A minibinder against a YugN-like protein from Oceanobacillus

A tryptophan on the C-terminal helix is the most distinctive residue of this site on the Oceanobacillus YugN-like protein. The site also takes in a second helix, several strand leucines and nearby loops.

The target sequence is: MISLDTNMPGKQGFFGKLKPHLKELGFTIDRNKDGHHAYFNGLLTSQGGKKLYLRLPFQVIQKESDQPSDQIEFGAPVLINQAPLSNLIPTQKSQQQQEEHNWKRAGEQAVQQILNHIDNNL

The starting design, a 77-residue minibinder, is: SEEEELAAYDRTLAEIVEGKLPIVAAEFSFALMIQAIKDPANSRELRRLAEKHKRLARKSRDLTRYFGDVLRHIDAN

Predicted complex (target, then binder):
């Protein structure tokens, strides 16, 4: 899991206004089993059996009688690598750190483009 | 290599135009690839790939906007 340093944490909006825009970008919605947290989940790559996801976590901060009127607040975006590393020859520590750095920078740029896309609804 | 990164981007864009990957994957793939490109000839090839797929995706407003943004980024750098 790679935490992304962006200005998304603390951004707020109405779920019904934000959801269609994020679905246009290909995000799905998953809920944590604790029932308190959810996230938008987007597949970034599946090449070579590797699956990398961008997750945009959020909480409901003001619940309404209908879900689209719920007010939500974003947390810190993360990259999730689901491909088991046991299927690959171990790489050198310096190469792994460079790859994760490149992913982090690319993920932060992608989050900025998402923020630009949804800015009118925050 | 830079050539291998360009080929991977080309395949990713083809899958997005075909509806097999979401558009957010294109933004991530572009960000990875632009970090790797140093040779001006490969920057020109990147521009060519973006224009190729923009033409193929002309019926999608979201993809047309995405490729417009890509081309503006390339021209600014």
């Amino acid at each position: 899991m790679i935490s992304l340093d962006t200005n998304m944490p603390g951004k707020q909006g109405f779920f019904g206004k934000l959801k269609p825009h994020l679905k246009e970008l290909g995000f799905t919605i998953d809920r944590n089993k604790d029932g308190h947290h959810a996230y938008f989940n987007g597949l970034l790559t599946s090449q070579g059996g590797k699956k990398l996801y961008l997750r945009l976590p959020f909480q409901v901060i003001q619940k309404e009688s209908d879900q689209p009127s719920d007010q939500i607040e974003f947390g810190a975006p993360v990259l999730i690598n689901q491909a088991p590393l046991s299927n690959l020859i171990p790489t050198q520590k310096s190469q792994q750190q460079q790859e994760e750095h490149n992913w982090k920078r690319a993920g932060e740029q992608a989050v900025q483009q998402i923020l630009n896309h949804i800015d009118n609804n925050l | 290599s830079e050539e291998e990164e360009l080929a991977a981007y080309d395949r990713t864009l083809a899958e997005i135009v075909e509806g097999k990957l979401p558009i957010v994957a294109a933004e991530f793939s572009f960000a990875l690839m632009i970090q790797a490109i140093k040779d001006p000839a490969n920057s020109r090839e990147l521009r060519r790939l973006a224009e190729k797929h923009k033409r193929l995706a002309r019926k999608s407003r979201d993809l047309t906007r995405y490729f417009g943004d890509v081309l503006r980024h390339i021209d600014a750098n």

All structures and outcomes described here are computed predictions, untested by experiment. The starting binder meets the target mainly through its second helix, which runs from target Leu25 past Leu44 to Trp103 and Ala106. Each trial is made on the best design so far, called the current lead, and is compared with it.

Trial 1 makes the change Leu21Trp, and predicted affinity decreases. Binder Leu21, in the loop before helix 2, rests against target Leu43. The variant cannot be placed reliably on the target, so poor accommodation of the larger indole is only a possible explanation.

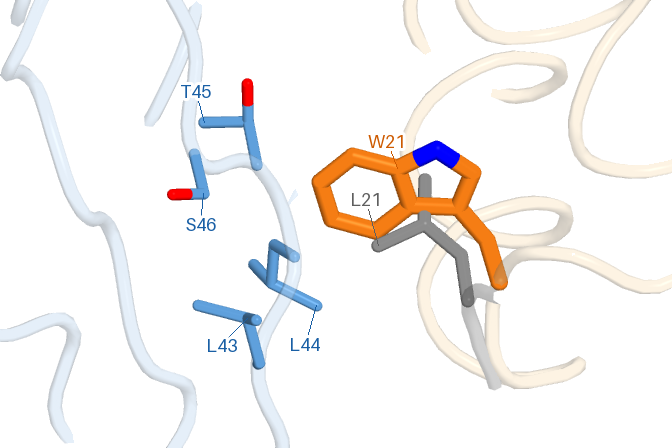
Leu21Trp, with the old side chain in gray, the new one in orange and target Leu43, Leu44, Thr45 and Ser46 in blue. Here and below, any dashes link polar atoms that lie close in one sampled model; some don't hold up in repeat predictions, and the text doesn't count them.

In trial 2, Phe28Ile is predicted to be strongly deleterious. The binder's phenylalanine projects from helix 2 among target Leu44, Leu52, Trp103, Ala106 and Gly107. With isoleucine the binding arrangement becomes uncertain, perhaps because a short, branched side chain cannot fill the space the ring occupies.

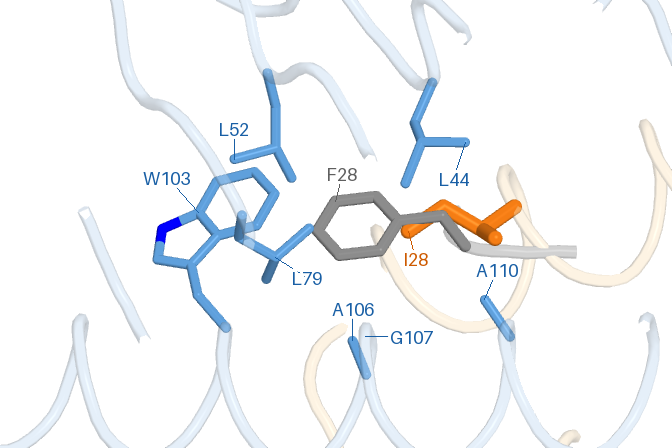
Phe28Ile among target Leu44, Leu52, Trp103, Ala106 and Gly107.

Arg65Met, in trial 3, leaves predicted affinity essentially unchanged. Arg65, on binder helix 4, only grazes target His117, and methionine makes no lasting contact, so little appears to be at stake. The arginine stays.

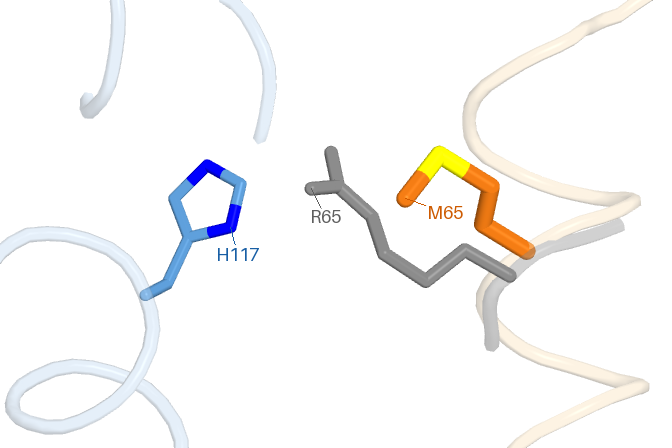
Arg65Met with target His117.

The Val24Pro variant of trial 4 is predicted to bind far worse. Val24, early in binder helix 2, forms a main-chain hydrogen bond with target Leu25 and lies against Leu25, Phe27 and Leu44. No dependable model of the variant complex emerges, but proline lacks an amide hydrogen and could disrupt both the backbone pairing and the nonpolar fit.

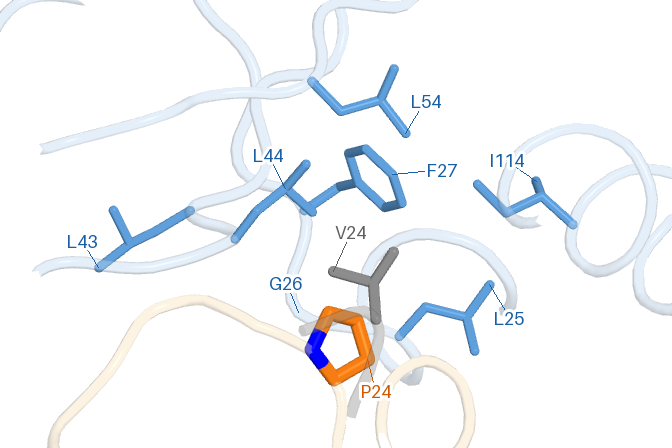
Val24Pro laid onto the earlier design's pose, with target Leu25, Phe27 and Leu44.

Trial 5 introduces Glu27Trp in helix 2, and predicted affinity increases. Glutamate touches only target Gln113, whereas tryptophan also reaches Leu25, Ile114 and His117. The broad indole probably helps by covering nonpolar surface between the two target helices. Elsewhere, binder Val24 gains contact with target Ile114, and binder Arg11 forms a hydrogen bond to target Gln47. This variant becomes the current lead.

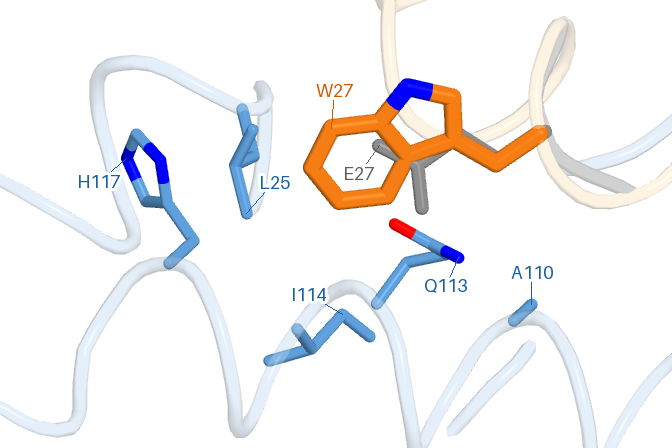
Glu27Trp with target Leu25, Gln113, Ile114 and His117.

In trial 6, Ile23Pro is predicted to be neutral. At the start of binder helix 2, Ile23 touches target Leu25 and, in the current lead, shares a backbone hydrogen bond with it. Proline keeps the contact without the bond, and the link from binder Arg11 to target Gln47 also disappears. Proline often suits the beginning of a helix, which may offset these losses. The current lead is unchanged.

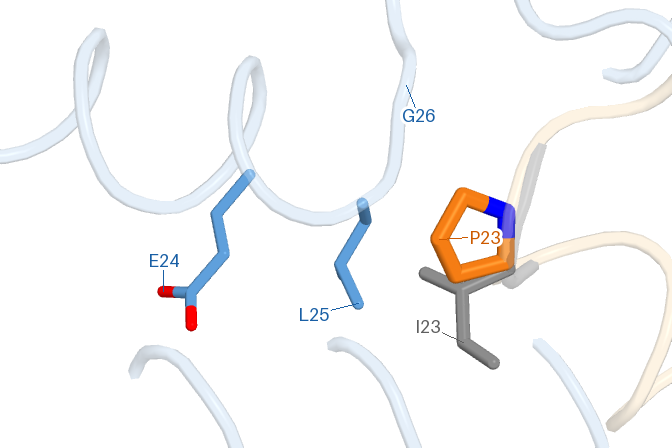
Ile23Pro with target Glu24, Leu25 and Gly26.

Asp62Val, on helix 4, is predicted to be beneficial in trial 7. The binder's aspartate places a negative charge close to target Glu24, while valine settles against that residue. Relief of charge repulsion is the likely reason, and the gain comes even though binder Arg11 loses its hydrogen bond to target Gln47. Val62 is carried forward.

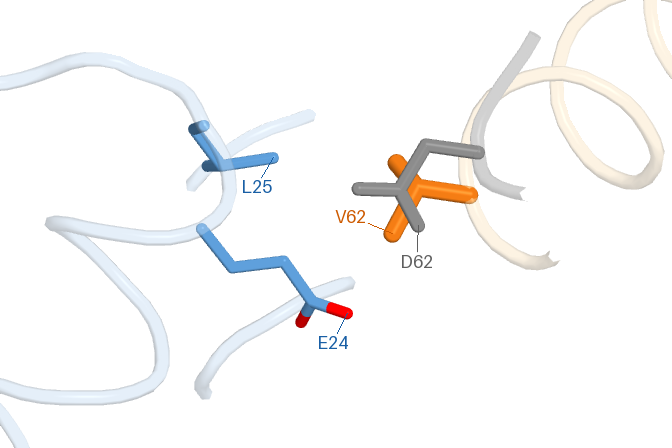
Asp62Val with target Glu24 and Leu25.

Trial 8 applies Ile23Pro to the current lead, now carrying Val62, and the variant is predicted to bind better. As before, proline stays against target Leu25 and gives up the backbone hydrogen bond. This time binder Arg11 has no bond to lose, which may matter, but the local contacts do not explain the different outcome. Pro23 is retained.

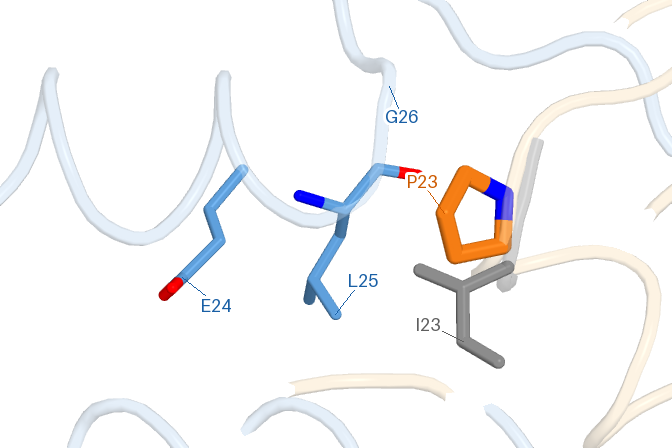
Ile23Pro beside target Glu24, Leu25 and Gly26.

With Trp27Leu in trial 9, predicted affinity decreases sharply. Leucine still meets target Ala110 and Gln113 but no longer reaches Leu25, Ile114 or His117, and binder Val24 also loses Ile114. New contacts from binder Val62 to target Leu25 and His117 do not compensate. Hydrophobic character alone seems insufficient without the reach of the indole.

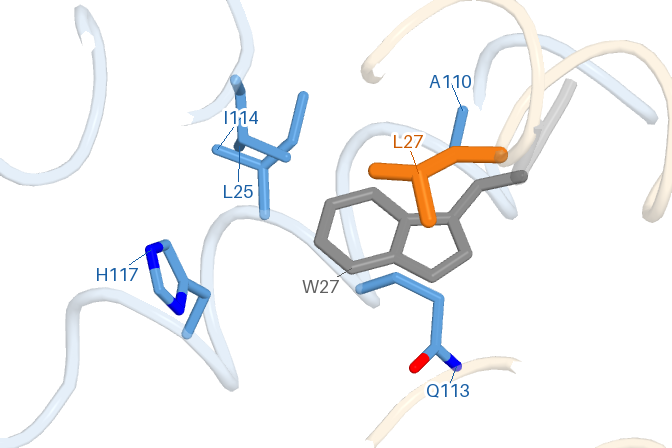
Trp27Leu with target Leu25, Ala110, Gln113, Ile114 and His117.

Trial 10 tests Tyr66Val on helix 4, and predicted affinity increases. Tyrosine has no persistent contact with the target, and valine only brushes target Leu25. So light a touch hardly explains the gain, although a compact nonpolar residue might let the binder's helices settle more favorably. Val66 joins the current lead.

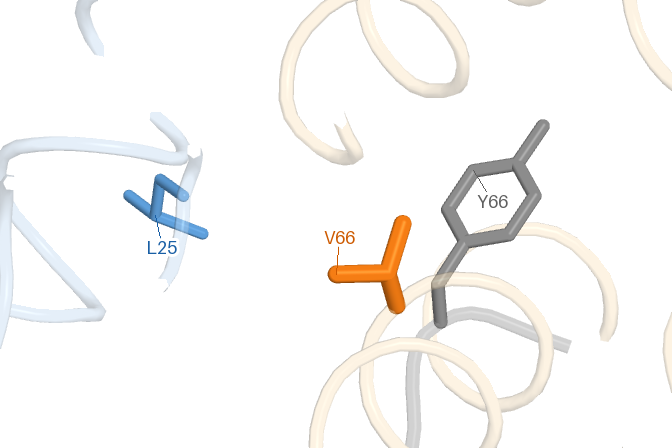
Tyr66Val with target Leu25.

Trp27Ser is predicted to be deleterious in trial 11. Like leucine, serine keeps target Ala110 and Gln113 while losing Leu25, Ile114 and His117, which again suggests that the span of tryptophan matters. The penalty is smaller than for leucine, but the two changes are made on different leads, and the contacts at this position do not account for the difference.

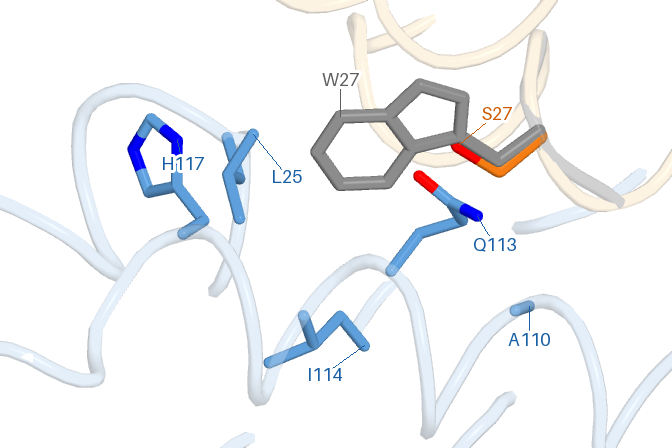
Trp27Ser with target Leu25, Ala110, Gln113, Ile114 and His117.

In trial 12, the Ala31Tyr variant is predicted to bind much worse. Ala31, on binder helix 2, sits against target Ala106 and Gln109. Tyrosine keeps both and adds a hydrogen bond to target Gln113, yet binder Leu21 and Pro22 lose target Leu43, and binder Val24 loses target Ile114. The bulky ring plausibly acts as a wedge, gaining local contact while displacing the far end of the helix.

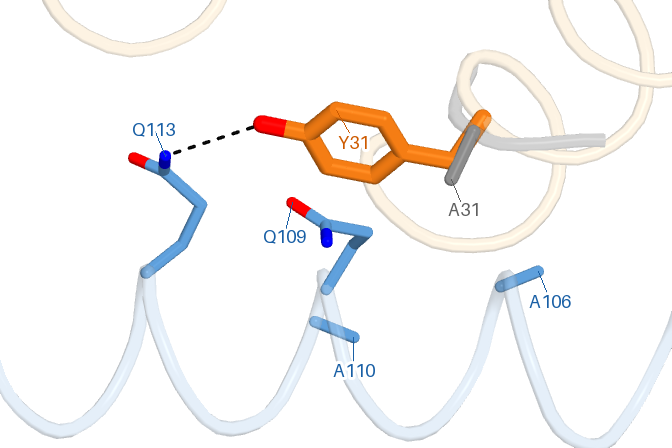
Ala31Tyr with target Ala106, Gln109, Ala110 and Gln113.

Pro23Lys, in trial 13, brings a large decrease in predicted affinity. Lysine maintains contact with target Leu25 and even restores the backbone hydrogen bond, so the contacts do not explain the loss. Proline's rigidity at the start of the helix may be worth more than that bond.

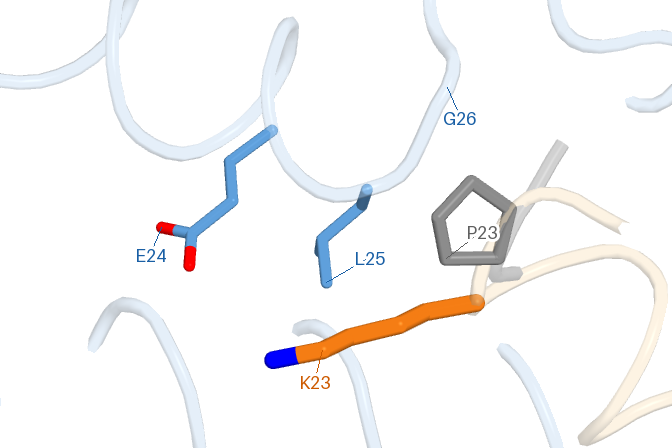
Pro23Lys with target Glu24, Leu25 and Gly26.

Trial 14 makes the change Val66Glu, which is predicted to be highly deleterious. The glancing contact with target Leu25 disappears, and glutamate finds no stable partner on the target. That loss seems too small to explain the result, and a charge may simply be poorly tolerated near this nonpolar patch.

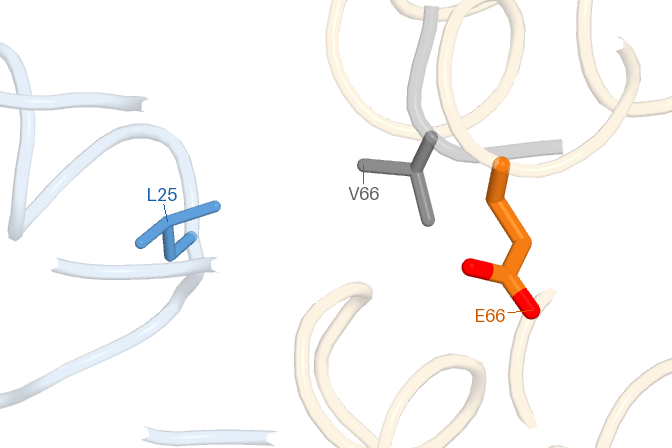
Val66Glu with target Leu25.

Leu21Asn is predicted to be neutral in trial 15 and is not kept. Asparagine only skims target Leu43, where leucine makes fuller contact, and binder Leu32 loses target Trp103. Together with the tryptophan variant, this suggests that the loop position tolerates lighter contact more readily than extra bulk.

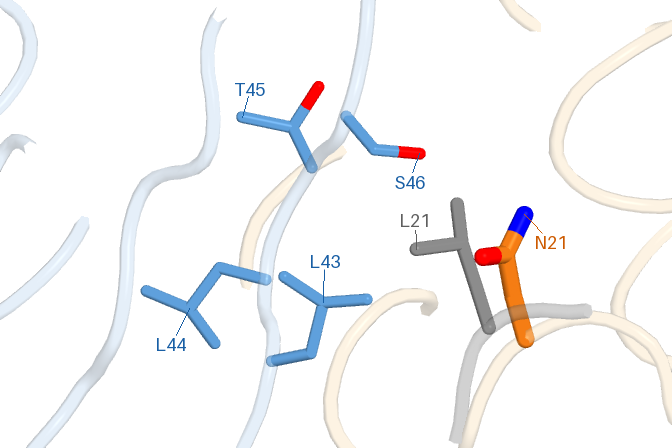
Leu21Asn with target Leu43, Leu44, Thr45 and Ser46.

Trial 16 introduces Pro23Tyr, and predicted affinity decreases steeply. Tyrosine touches target Leu25 and regains the backbone hydrogen bond, while binder Val62 shifts its contact from target Glu24 to Leu25. Since side chains as different as lysine and tyrosine fare alike, loss of proline's backbone constraint is a plausible common cause.

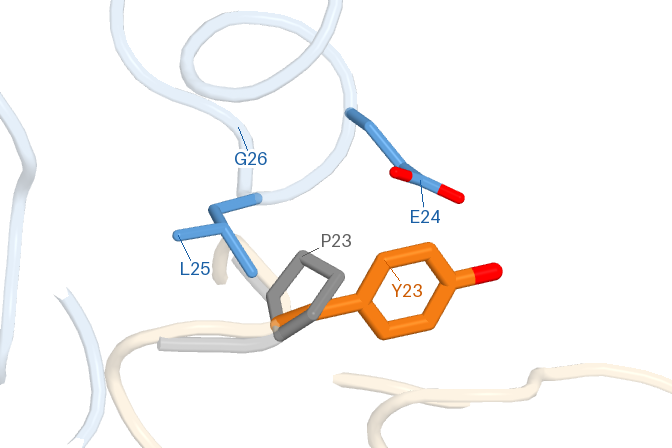
Pro23Tyr with target Glu24, Leu25 and Gly26.

In trial 17, Phe28Ile is made on the current lead, and the variant is predicted to bind far worse. Unlike trial 2, this complex can be interpreted: isoleucine retains target Leu44, Trp103 and Ala106 but loses Leu52 and Gly107. This supports the inference that the pocket needs the length and flat shape of the ring.

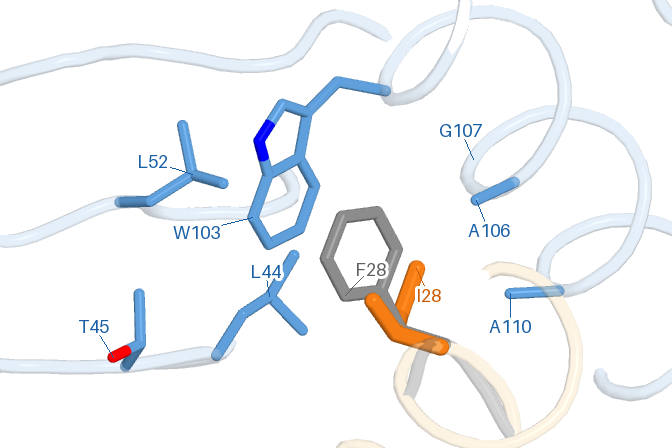
Phe28Ile with target Leu44, Leu52, Trp103, Ala106 and Gly107.

Trial 18 tests Phe30Gly in helix 2, and predicted affinity increases. Neither residue makes sustained contact with the target, but binder His73 now meets target Gln109. The effect is presumably indirect, with removal of the ring perhaps letting neighboring parts of the binder move closer. Gly30 is kept.

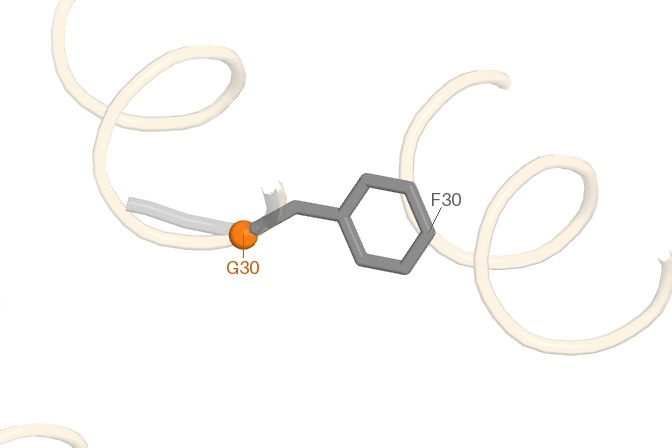
Phe30Gly, with no target residue close enough to be drawn.

The best design overall combines Ile23Pro, Glu27Trp, Phe30Gly, Asp62Val and Tyr66Val. It is predicted to bind far better than the starting design, and its interface is modelled with confidence.

Its sequence is: SEEEELAAYDRTLAEIVEGKLPPVAAWFSGALMIQAIKDPANSRELRRLAEKHKRLARKSRVLTRVFGDVLRHIDAN

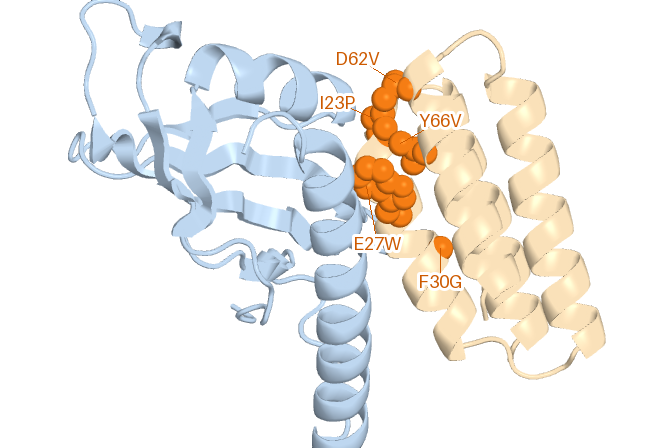
The final complex, with the target in pale blue, the binder in pale orange and the side chains that differ from the start as orange spheres.

Against this target, the predictions favor an interface carried by binder helix 2 and two aromatic side chains. Trp27 spans the surface from target Leu25 to Ile114 and His117, and Phe28 occupies the pocket formed by target Leu44, Leu52 and Trp103. Binder Val24 adds nonpolar contact and a backbone hydrogen bond to target Leu25. Around this core, the preferred binder has a small residue at position 31, compact uncharged residues at 62 and 66 and, in the context of the other changes, proline at 23 and glycine at 30.

The predictions disfavor smaller replacements for either aromatic residue, proline at binder position 24, lysine or tyrosine at 23, bulky rings at 21 or 31, and negative charge at 62 or 66. They generally reward a close nonpolar fit more than an added hydrogen bond.